Side-chain changes in a minibinder against a PadR domain

A phenylalanine near the start of the target chain lay at the heart of the site, touched by both the first and the last helix of an 88-residue minibinder. The target was a bacterial transcription regulator PadR N-terminal domain-containing protein. All structures and binding outcomes here were computed, not measured.

Target sequence: MKDRILRKFFLGFIQVHILHHAKKEPFFGSWMIEELKRHGYSVSAGTLYPILHNMESCGLLKKEDRIVEGKVRKYYSITEKGDEILNEVRKKAYELFNEIKD

Starting binder: SSEEAAEKIIQFFADFADRFAGERLLEFFLSDDEDGDDEEDREARRTRRRFRAAGGDSPDAVAAFLLTDMDPEKQFPRALAFLRRFVQ

Folding the sequences together gives this model.
């Protein structure tokens, strides 16, 4: 299996993972780096932050400045467009995993 | 078959990446947007400069650049495990 297609897969997977958490509750970038690390994905700030910025520019996420422990942090949450896309992905993933079970 | 289904999952998420990160992520990487000055903004600008300095000019180049440190074969089973829970 070519590394090129697997890298594109992971780029898509990371975005879905981001949407999943953005729907559950707002998060800030360094929290997401640690969350991905908990799942075994060593994703650098140089990788994650451009993805978050792009997803916000595409309208999938919205950002908000919040003060947490005396520091201003950028929090990301899901938009209506992002939620619609996440639901689309969930339905397709469900279909594909049912094929594997058979 | 299970191999056919795994291939479809890989292709679906690769197509998803093209839909929402392909040309748009490339455009972001090629832009000179200098807004913001926190650590997140500085790191994103540094990464974009490195990508451009390396001659990057395509969505595939962006994906390769961003995920250079990832071992796809080691990470794929973990991604599948997450996706399986995701649909429950």
């Amino acid at each position: 299996m070519k590394d090129r297609i697997l890298r594109k897969f992971f780029l898509g997977f990371i975005q879905v993972h981001i949407l999943h958490h953005a729907k559950k509750e707002p998060f800030f970038g360094s929290w997401m780096i640690e969350e991905l690390k908990r799942h075994g994905y060593s994703v650098s700030a140089g990788t994650l932050y451009p993805i978050l910025h792009n997803m916000e520019s595409c309208g999938l996420l919205k950002k908000e400045d919040r003060i947490v422990e005396g520091k201003v942090r950028k929090y990301y949450s899901i938009t209506e467009k992002g939620d619609e896309i996440l639901n689309e992905v969930r339905k397709k993933a469900y279909e594909l995993f049912n094929e594997i079970k058979d | 078959s299970s191999e056919e289904a795994a291939e479809k999952i890989i292709q679906f998420f690769a197509d998803f990446a093209d839909r929402f990160a392909g040309e748009r992520l490339l455009e972001f990487f090629l832009s000179d947007d200098e807004d913001g000055d926190d650590e997140e903004d500085r790191e994103a600008r540094r990464t974009r400069r490195r990508f451009r300095a390396a001659g990057g000019d395509s969505p595939d180049a962006v994906a390769a650049f961003l995920l250079t440190d990832m071992d796809p074969e080691k990470q794929f089973p973990r991604a599948l495990a997450f996706l399986r829970r995701f649909v429950q």

Each design changed the baseline, meaning the best binder so far, and its changes were carried forward only if predicted binding improved.

Design 1. In p.Ala63Glu/p.Leu80Val, the alanine had grazed target Arg7, Lys8 and Leu11, and the leucine had touched Phe97. With these changes, the binder was predicted to hold the target just as firmly. Glu63 formed a salt bridge with target Lys8, and Val80 still reached Phe97. The bridge perhaps added little because binder Asp18 and Asp60 already paired with that lysine.

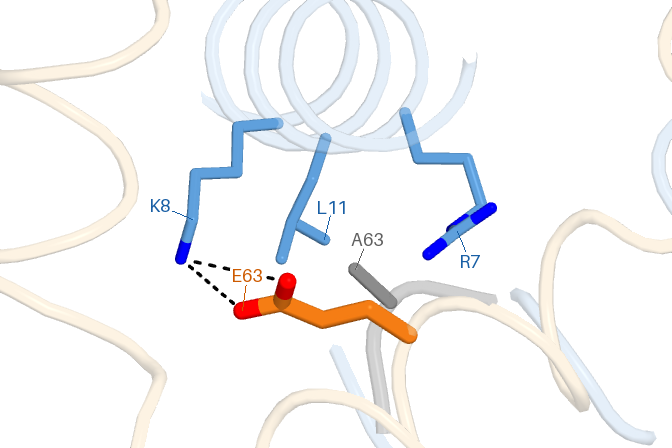
The change p.Ala63Glu, with the old side chain gray, the new one orange, and target Arg7, Lys8 and Leu11 blue. These views use one predicted model apiece and draw its polar contacts as dashes; the discussion ignores those that don't recur across predictions.

Design 2. The pair p.Arg78Ser/p.Phe86Glu replaced an arginine against target Gly40 and Tyr41 and a ring against Val16, His20, Leu86 and Arg90. Binding was likely to be comparable. Ser78 kept the backbone hydrogen bond to target Tyr41, while Glu86 hydrogen-bonded to His20, possibly offsetting lost packing.

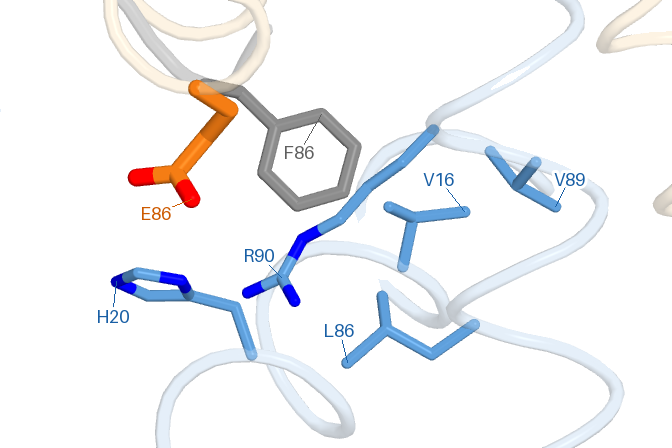
The change p.Phe86Glu beside target Val16, His20, Leu86 and Arg90.

Design 3. Before p.Phe13Leu/p.Phe86Leu, binder Phe13 touched target Phe9, Phe13, Val16 and Val89, and binder Phe86 lay by Val16, His20, Leu86 and Arg90. The changes made predicted binding no different. Leu13 retained the target's phenylalanines, and binder Leu86 retained His20 and Arg90, suggesting that smaller hydrophobic side chains sufficed.

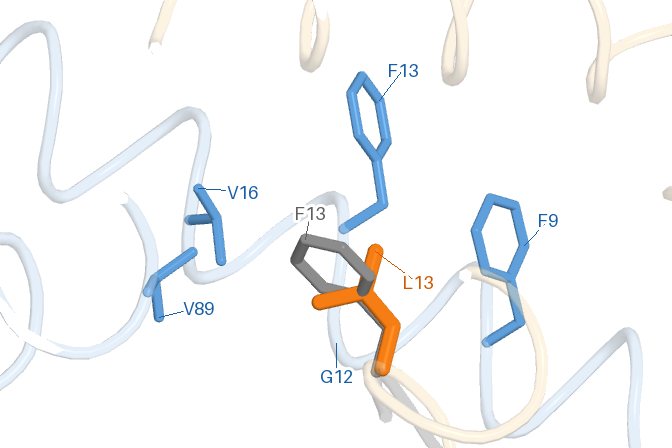
The change p.Phe13Leu among target Phe9, Phe13, Val16 and Val89.

Design 4. The changes p.Phe12Met/p.Phe76Met removed one ring from target Val89, Lys92 and Leu96 and another from Phe9. The modelled binder held on just as firmly. Met12 traded target Val89 for Ala93, and Met76 spread across Leu6, Phe9 and Phe10. Flexible, nonpolar methionine apparently stood in for either ring.

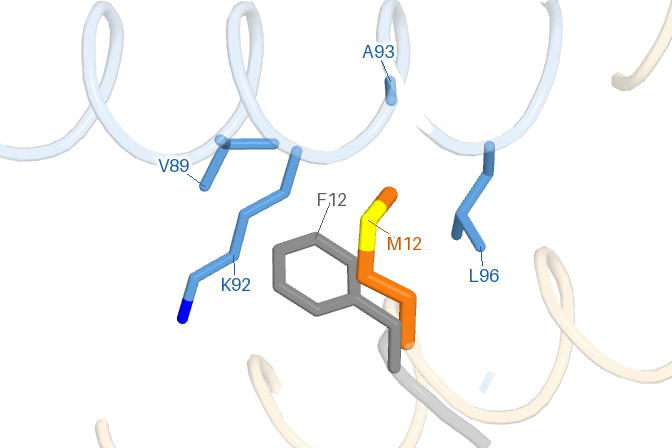
The change p.Phe12Met with target Val89, Lys92, Ala93 and Leu96.

Design 5. In p.Leu25Ser/p.Val87Asp, the leucine had rested against target Leu11 and Asn54, and the valine against Ala93 and Tyr94. Binding was expected to be comparable. Ser25 hydrogen-bonded to target Asn54, whereas Asp87 found no lasting partner. New hydrogen bonds elsewhere, to target Ser57 and His53, may have compensated.

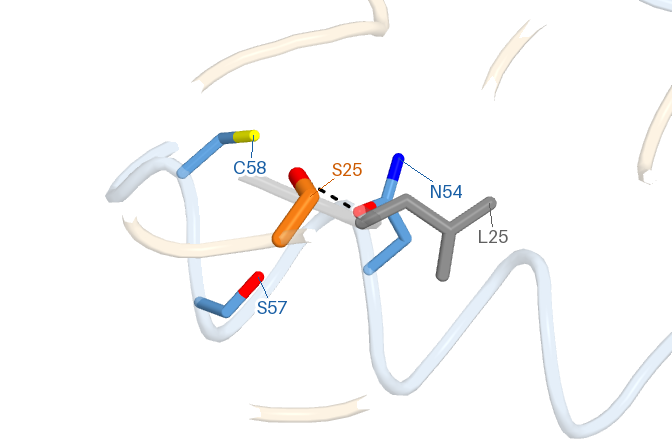
The change p.Leu25Ser near target Asn54, Ser57 and Cys58, with the old binder superimposed on the new pose.

Design 6. The pair p.Arg78Phe/p.Leu83Trp altered the arginine beside target Gly40 and Tyr41 and a leucine among Phe9, Phe13 and Phe97. It made predicted binding weaker. Phe78 lacked the hydrogen bond to the target's Gly40 backbone, and Trp83 left Phe9 and Phe13 for Ala93 and Leu96. Tryptophan may have been too bulky for the leucine's niche, but either change could have been responsible.

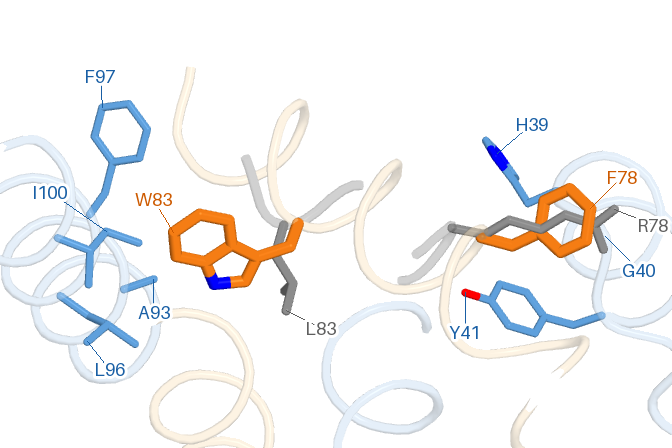
The changes p.Arg78Phe/p.Leu83Trp with target Gly40, Tyr41, Ala93, Leu96 and Phe97.

Design 7. The change p.Phe13Trp enlarged the ring facing target Phe9, Phe13, Val16 and Val89. With it, the binder was predicted to hold the target equally firmly. Trp13 exchanged target Phe13 for Ala93. Together with the earlier leucine, this suggested a position tolerant of different hydrophobic sizes.

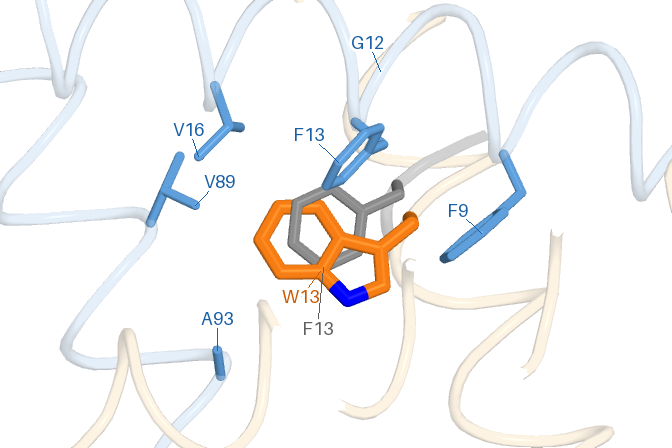
The change p.Phe13Trp among target Phe9, Phe13, Val16, Val89 and Ala93.

Design 8. Before p.Ala44Leu, this alanine in the binder's third helix touched only target Pro50. With the change made, binding was likely to be far better. Leu44 kept that contact and extended to target Tyr49 and His53, probably covering ring surfaces that a methyl group could not reach. This design became the baseline.

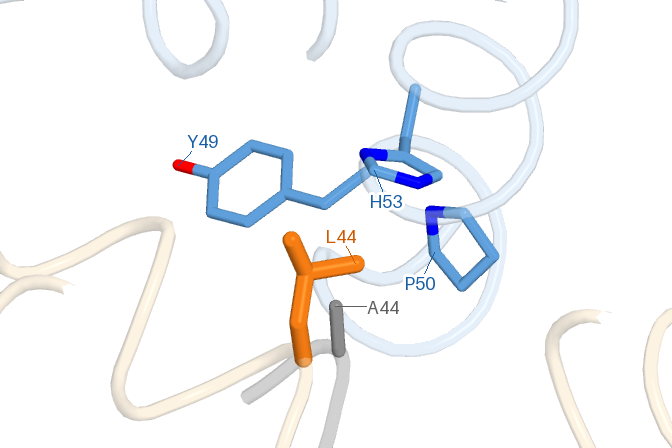
The change p.Ala44Leu beside target Tyr49, Pro50 and His53.

Design 9. In p.Ala79Met/p.Phe86Ile, the alanine had met target Phe9, Phe10 and Phe13, and the ring had met Val16, His20, Leu86 and Arg90. The pair made computed binding no different. Met79 added packing against target Tyr41, while Ile86 kept only His20 and Arg90, so gain and loss may have cancelled.

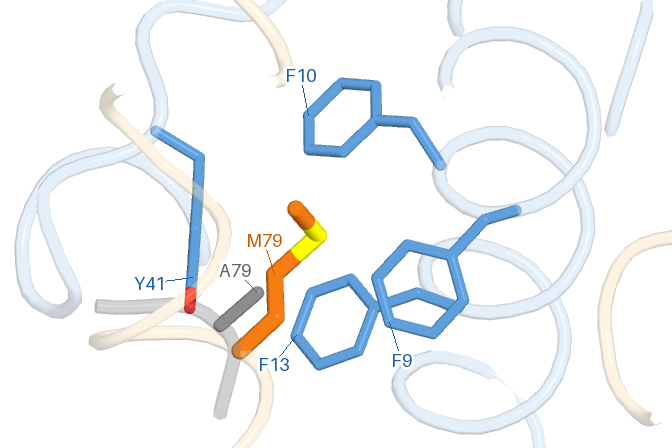
The change p.Ala79Met among target Phe9, Phe10, Phe13 and Tyr41.

Design 10. The changes p.Pro72Asp/p.Phe82Gln replaced a proline on target Leu6 and Phe10 and a ring on Phe13 and His17. The modelled binder held on just as firmly. Asp72 merely brushed target Phe10, but Gln82 stayed against Phe13 and hydrogen-bonded to His39, perhaps making up the difference.

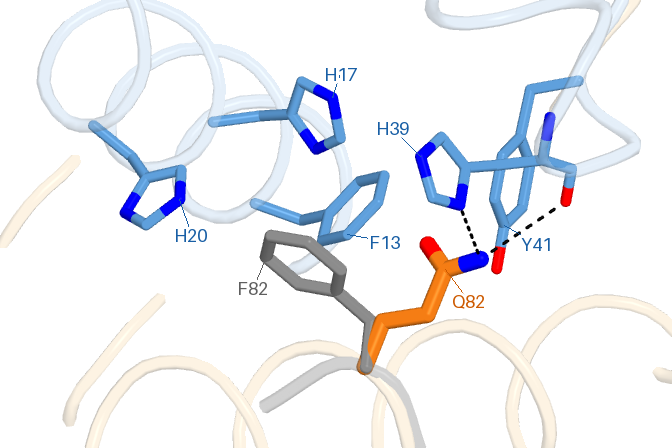
The change p.Phe82Gln near target Phe13, His17 and His39.

Design 11. The change p.Phe28Tyr added a hydroxyl to the ring lying against target Pro50 and His53. Binding was expected to be comparable. Tyr28 retained only target His53, and binder Thr47 lost its hydrogen bond to the Gly46 backbone, losses that the interface apparently tolerated.

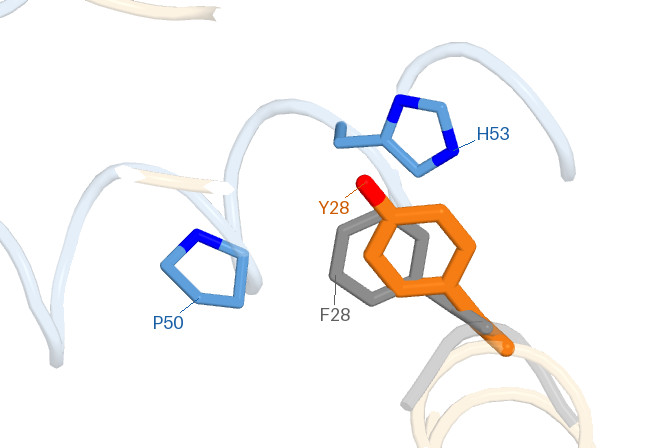
The change p.Phe28Tyr beside target Pro50 and His53.

Design 12. The pair p.Phe28His/p.Glu40Gln altered that same ring and a glutamate touching target Tyr49, Lys74 and Tyr76. It made predicted binding weaker. His28 left target Pro50 and hydrogen-bonded to His53, while Gln40 preserved the glutamate's contacts. Losing negative charge near target Lys74 was a plausible cause, as was the more polar ring, and the two could not be separated.

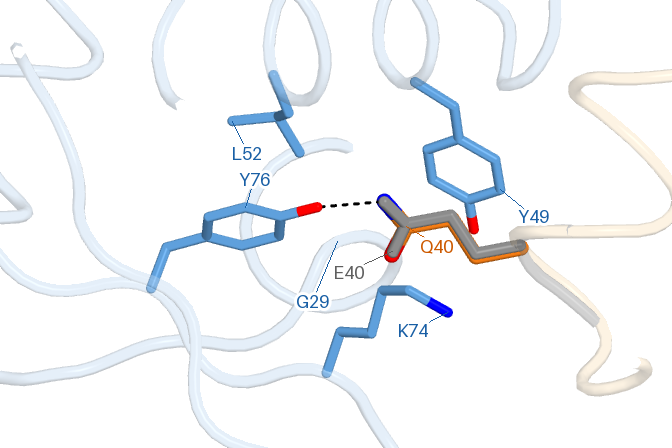
The change p.Glu40Gln with target Tyr49, Lys74 and Tyr76.

Design 13. Before p.Leu67Met, the leucine lay against target Arg7 and Leu11. With methionine, the binder was predicted to hold the target just as firmly. Met67 added target Phe10 and a backbone hydrogen bond to Arg7, a reminder that extra contacts need not improve a prediction.

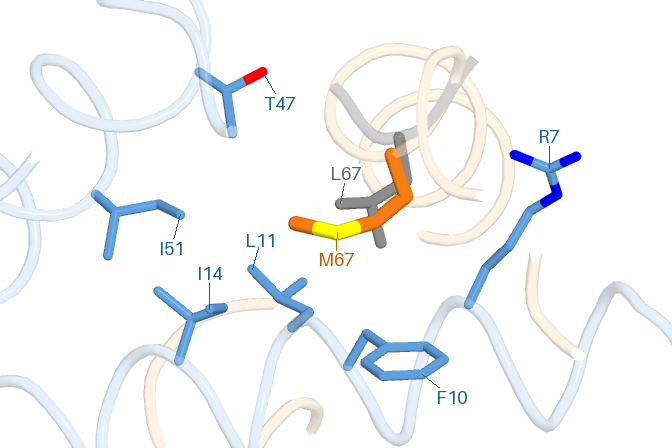
The change p.Leu67Met near target Arg7, Phe10 and Leu11.

Design 14. The change p.Leu44Asp replaced the leucine spanning target Tyr49, Pro50 and His53. Binding was likely to be far poorer. Asp44 hydrogen-bonded to target His53 but, like the original alanine, missed Tyr49. Stripping water from a carboxylate on this largely nonpolar patch probably cost more than the bond returned.

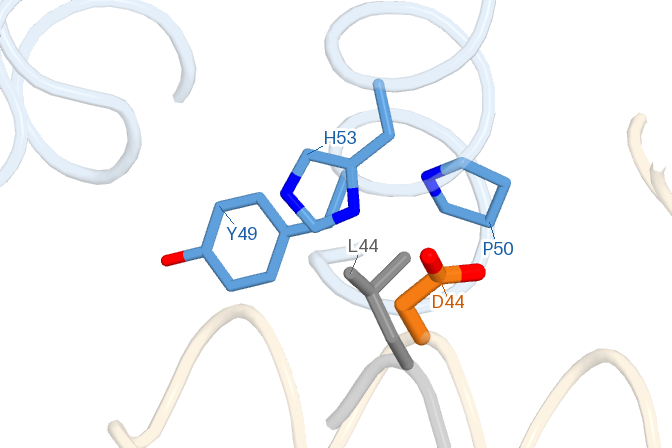
The change p.Leu44Asp beside target Tyr49, Pro50 and His53.

Design 15. The pair p.Leu44Ile/p.Arg78Trp changed that leucine and the arginine on target Gly40 and Tyr41. It made computed binding weaker. Ile44 kept the same partners, whereas Trp78 traded target Gly40 for His39 and lost the backbone hydrogen bond to Tyr41. Either that loss or a poorer fit of the differently branched isoleucine might have been responsible.

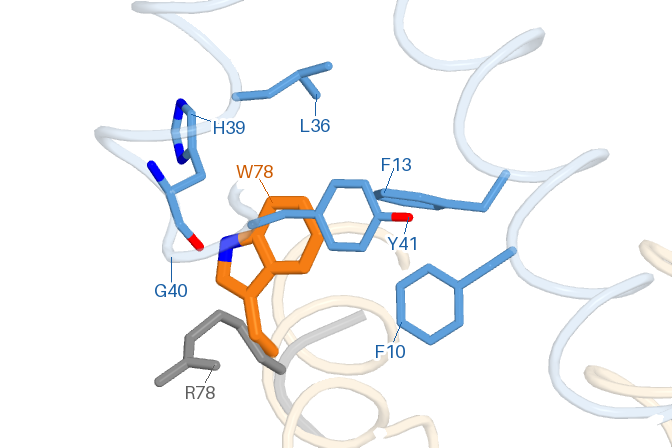
The change p.Arg78Trp near target His39, Gly40 and Tyr41.

Design 16. In p.Phe12Arg, the ring had covered target Val89, Lys92 and Leu96. With arginine, the modelled binder held the target less firmly. Arg12 reached only target Leu96. Since methionine had been tolerated, the likely cause was reduced hydrophobic packing, perhaps compounded by positive charge near target Lys92.

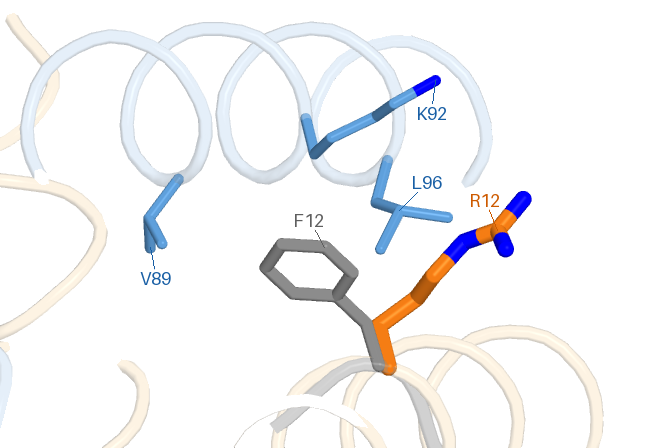
The change p.Phe12Arg with target Val89, Lys92 and Leu96.

Design 17. Before p.Phe76Leu/p.Phe82Trp, the first ring touched target Phe9, and the second Phe13 and His17. With both changes, binding was likely to be better. Leu76 added target Leu6, and the broader Trp82 added His20. Wider packing probably helped, although neither change was tested alone. Both entered the baseline.

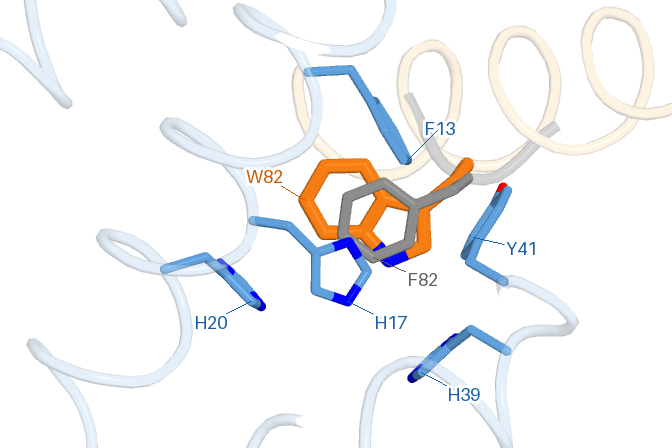
The change p.Phe82Trp among target Phe13, His17 and His20.

Design 18. The pair p.Trp82Gln/p.Leu83Val replaced the tryptophan on target Phe13, His17 and His20 and the leucine on Phe9, Phe13 and Phe97. It made predicted binding no different. Gln82 lost the target's histidines and Val83 lost Phe9. The contacts did not explain this tolerance, which cautioned against crediting the preceding gain to tryptophan alone.

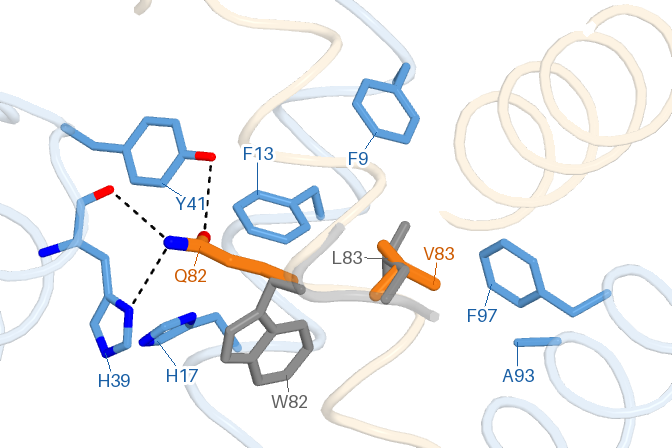
The changes p.Trp82Gln/p.Leu83Val with target Phe9, Phe13, His17 and Phe97.

Design 19. In p.Ala6Ile/p.Phe29Met, the alanine had lacked a consistent partner, and the ring had touched target Pro50. With these changes, the binder was predicted to hold the target more firmly. Ile6 only grazed target Ile100, and Met29 stayed on Pro50. Elsewhere, binder Ser2 and Met70 gained backbone hydrogen bonds with target Lys101 and Arg7, respectively. A subtle reseating may have helped, since the changed residues' own contacts explained little. Both changes were kept.

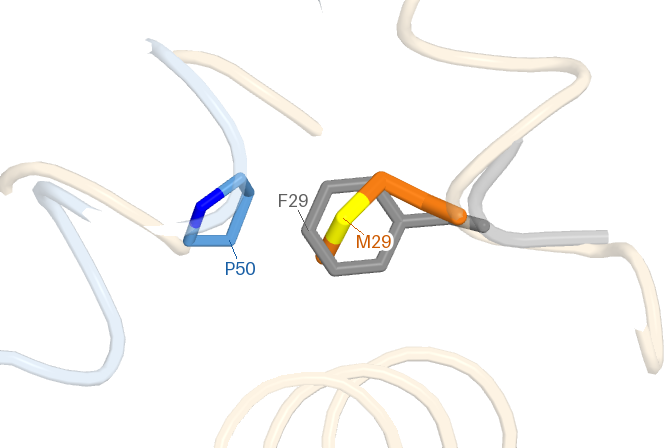
The change p.Phe29Met beside target Pro50.

Design 19 was the best overall. It carried p.Ala6Ile/p.Phe29Met/p.Ala44Leu/p.Phe76Leu/p.Phe82Trp and was predicted to bind far better than the starting binder, through a confidently modelled interface.

Final binder: SSEEAIEKIIQFFADFADRFAGERLLEFMLSDDEDGDDEEDRELRRTRRRFRAAGGDSPDAVAAFLLTDMDPEKQLPRALAWLRRFVQ

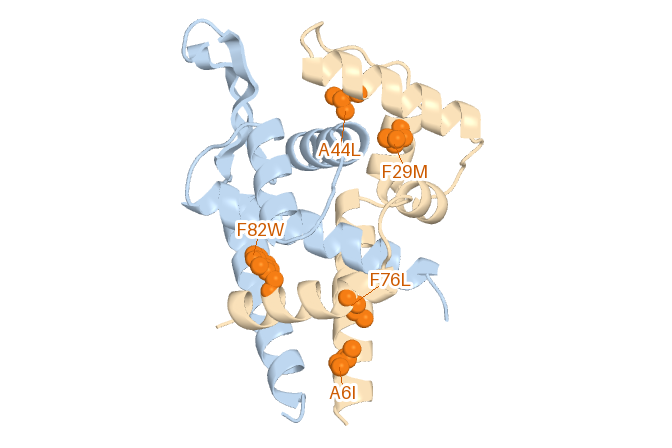
The whole final complex, with the target pale blue, the binder pale orange, and side chains that differ from the start as orange spheres.

The predictions most clearly favored leucine at binder position 44, against target Tyr49, Pro50 and His53. They also favored Leu76 with Trp82, along the target's first helix, and Ile6 with Met29, each supported only as a pair. Binder positions 12, 13, 16, 79, 83 and 86 supplied a hydrophobic face around target Phe9, Phe13, Val16 and the final helix. Within it, position 12 appeared to need a nonpolar side chain, while 13 accepted several hydrophobic sizes and 86 even a glutamate. Acidic binder residues complemented target Arg4, Lys8 and Lys74.

The predictions argued against alanine or aspartate at binder position 44 and arginine at 12. Less certainly, because the changes came together, they disfavored Phe78 with Trp83, Trp78 with Ile44, and His28 with Gln40. Overall, they favored well-fitted nonpolar side chains over simply adding hydrogen bonds or salt bridges.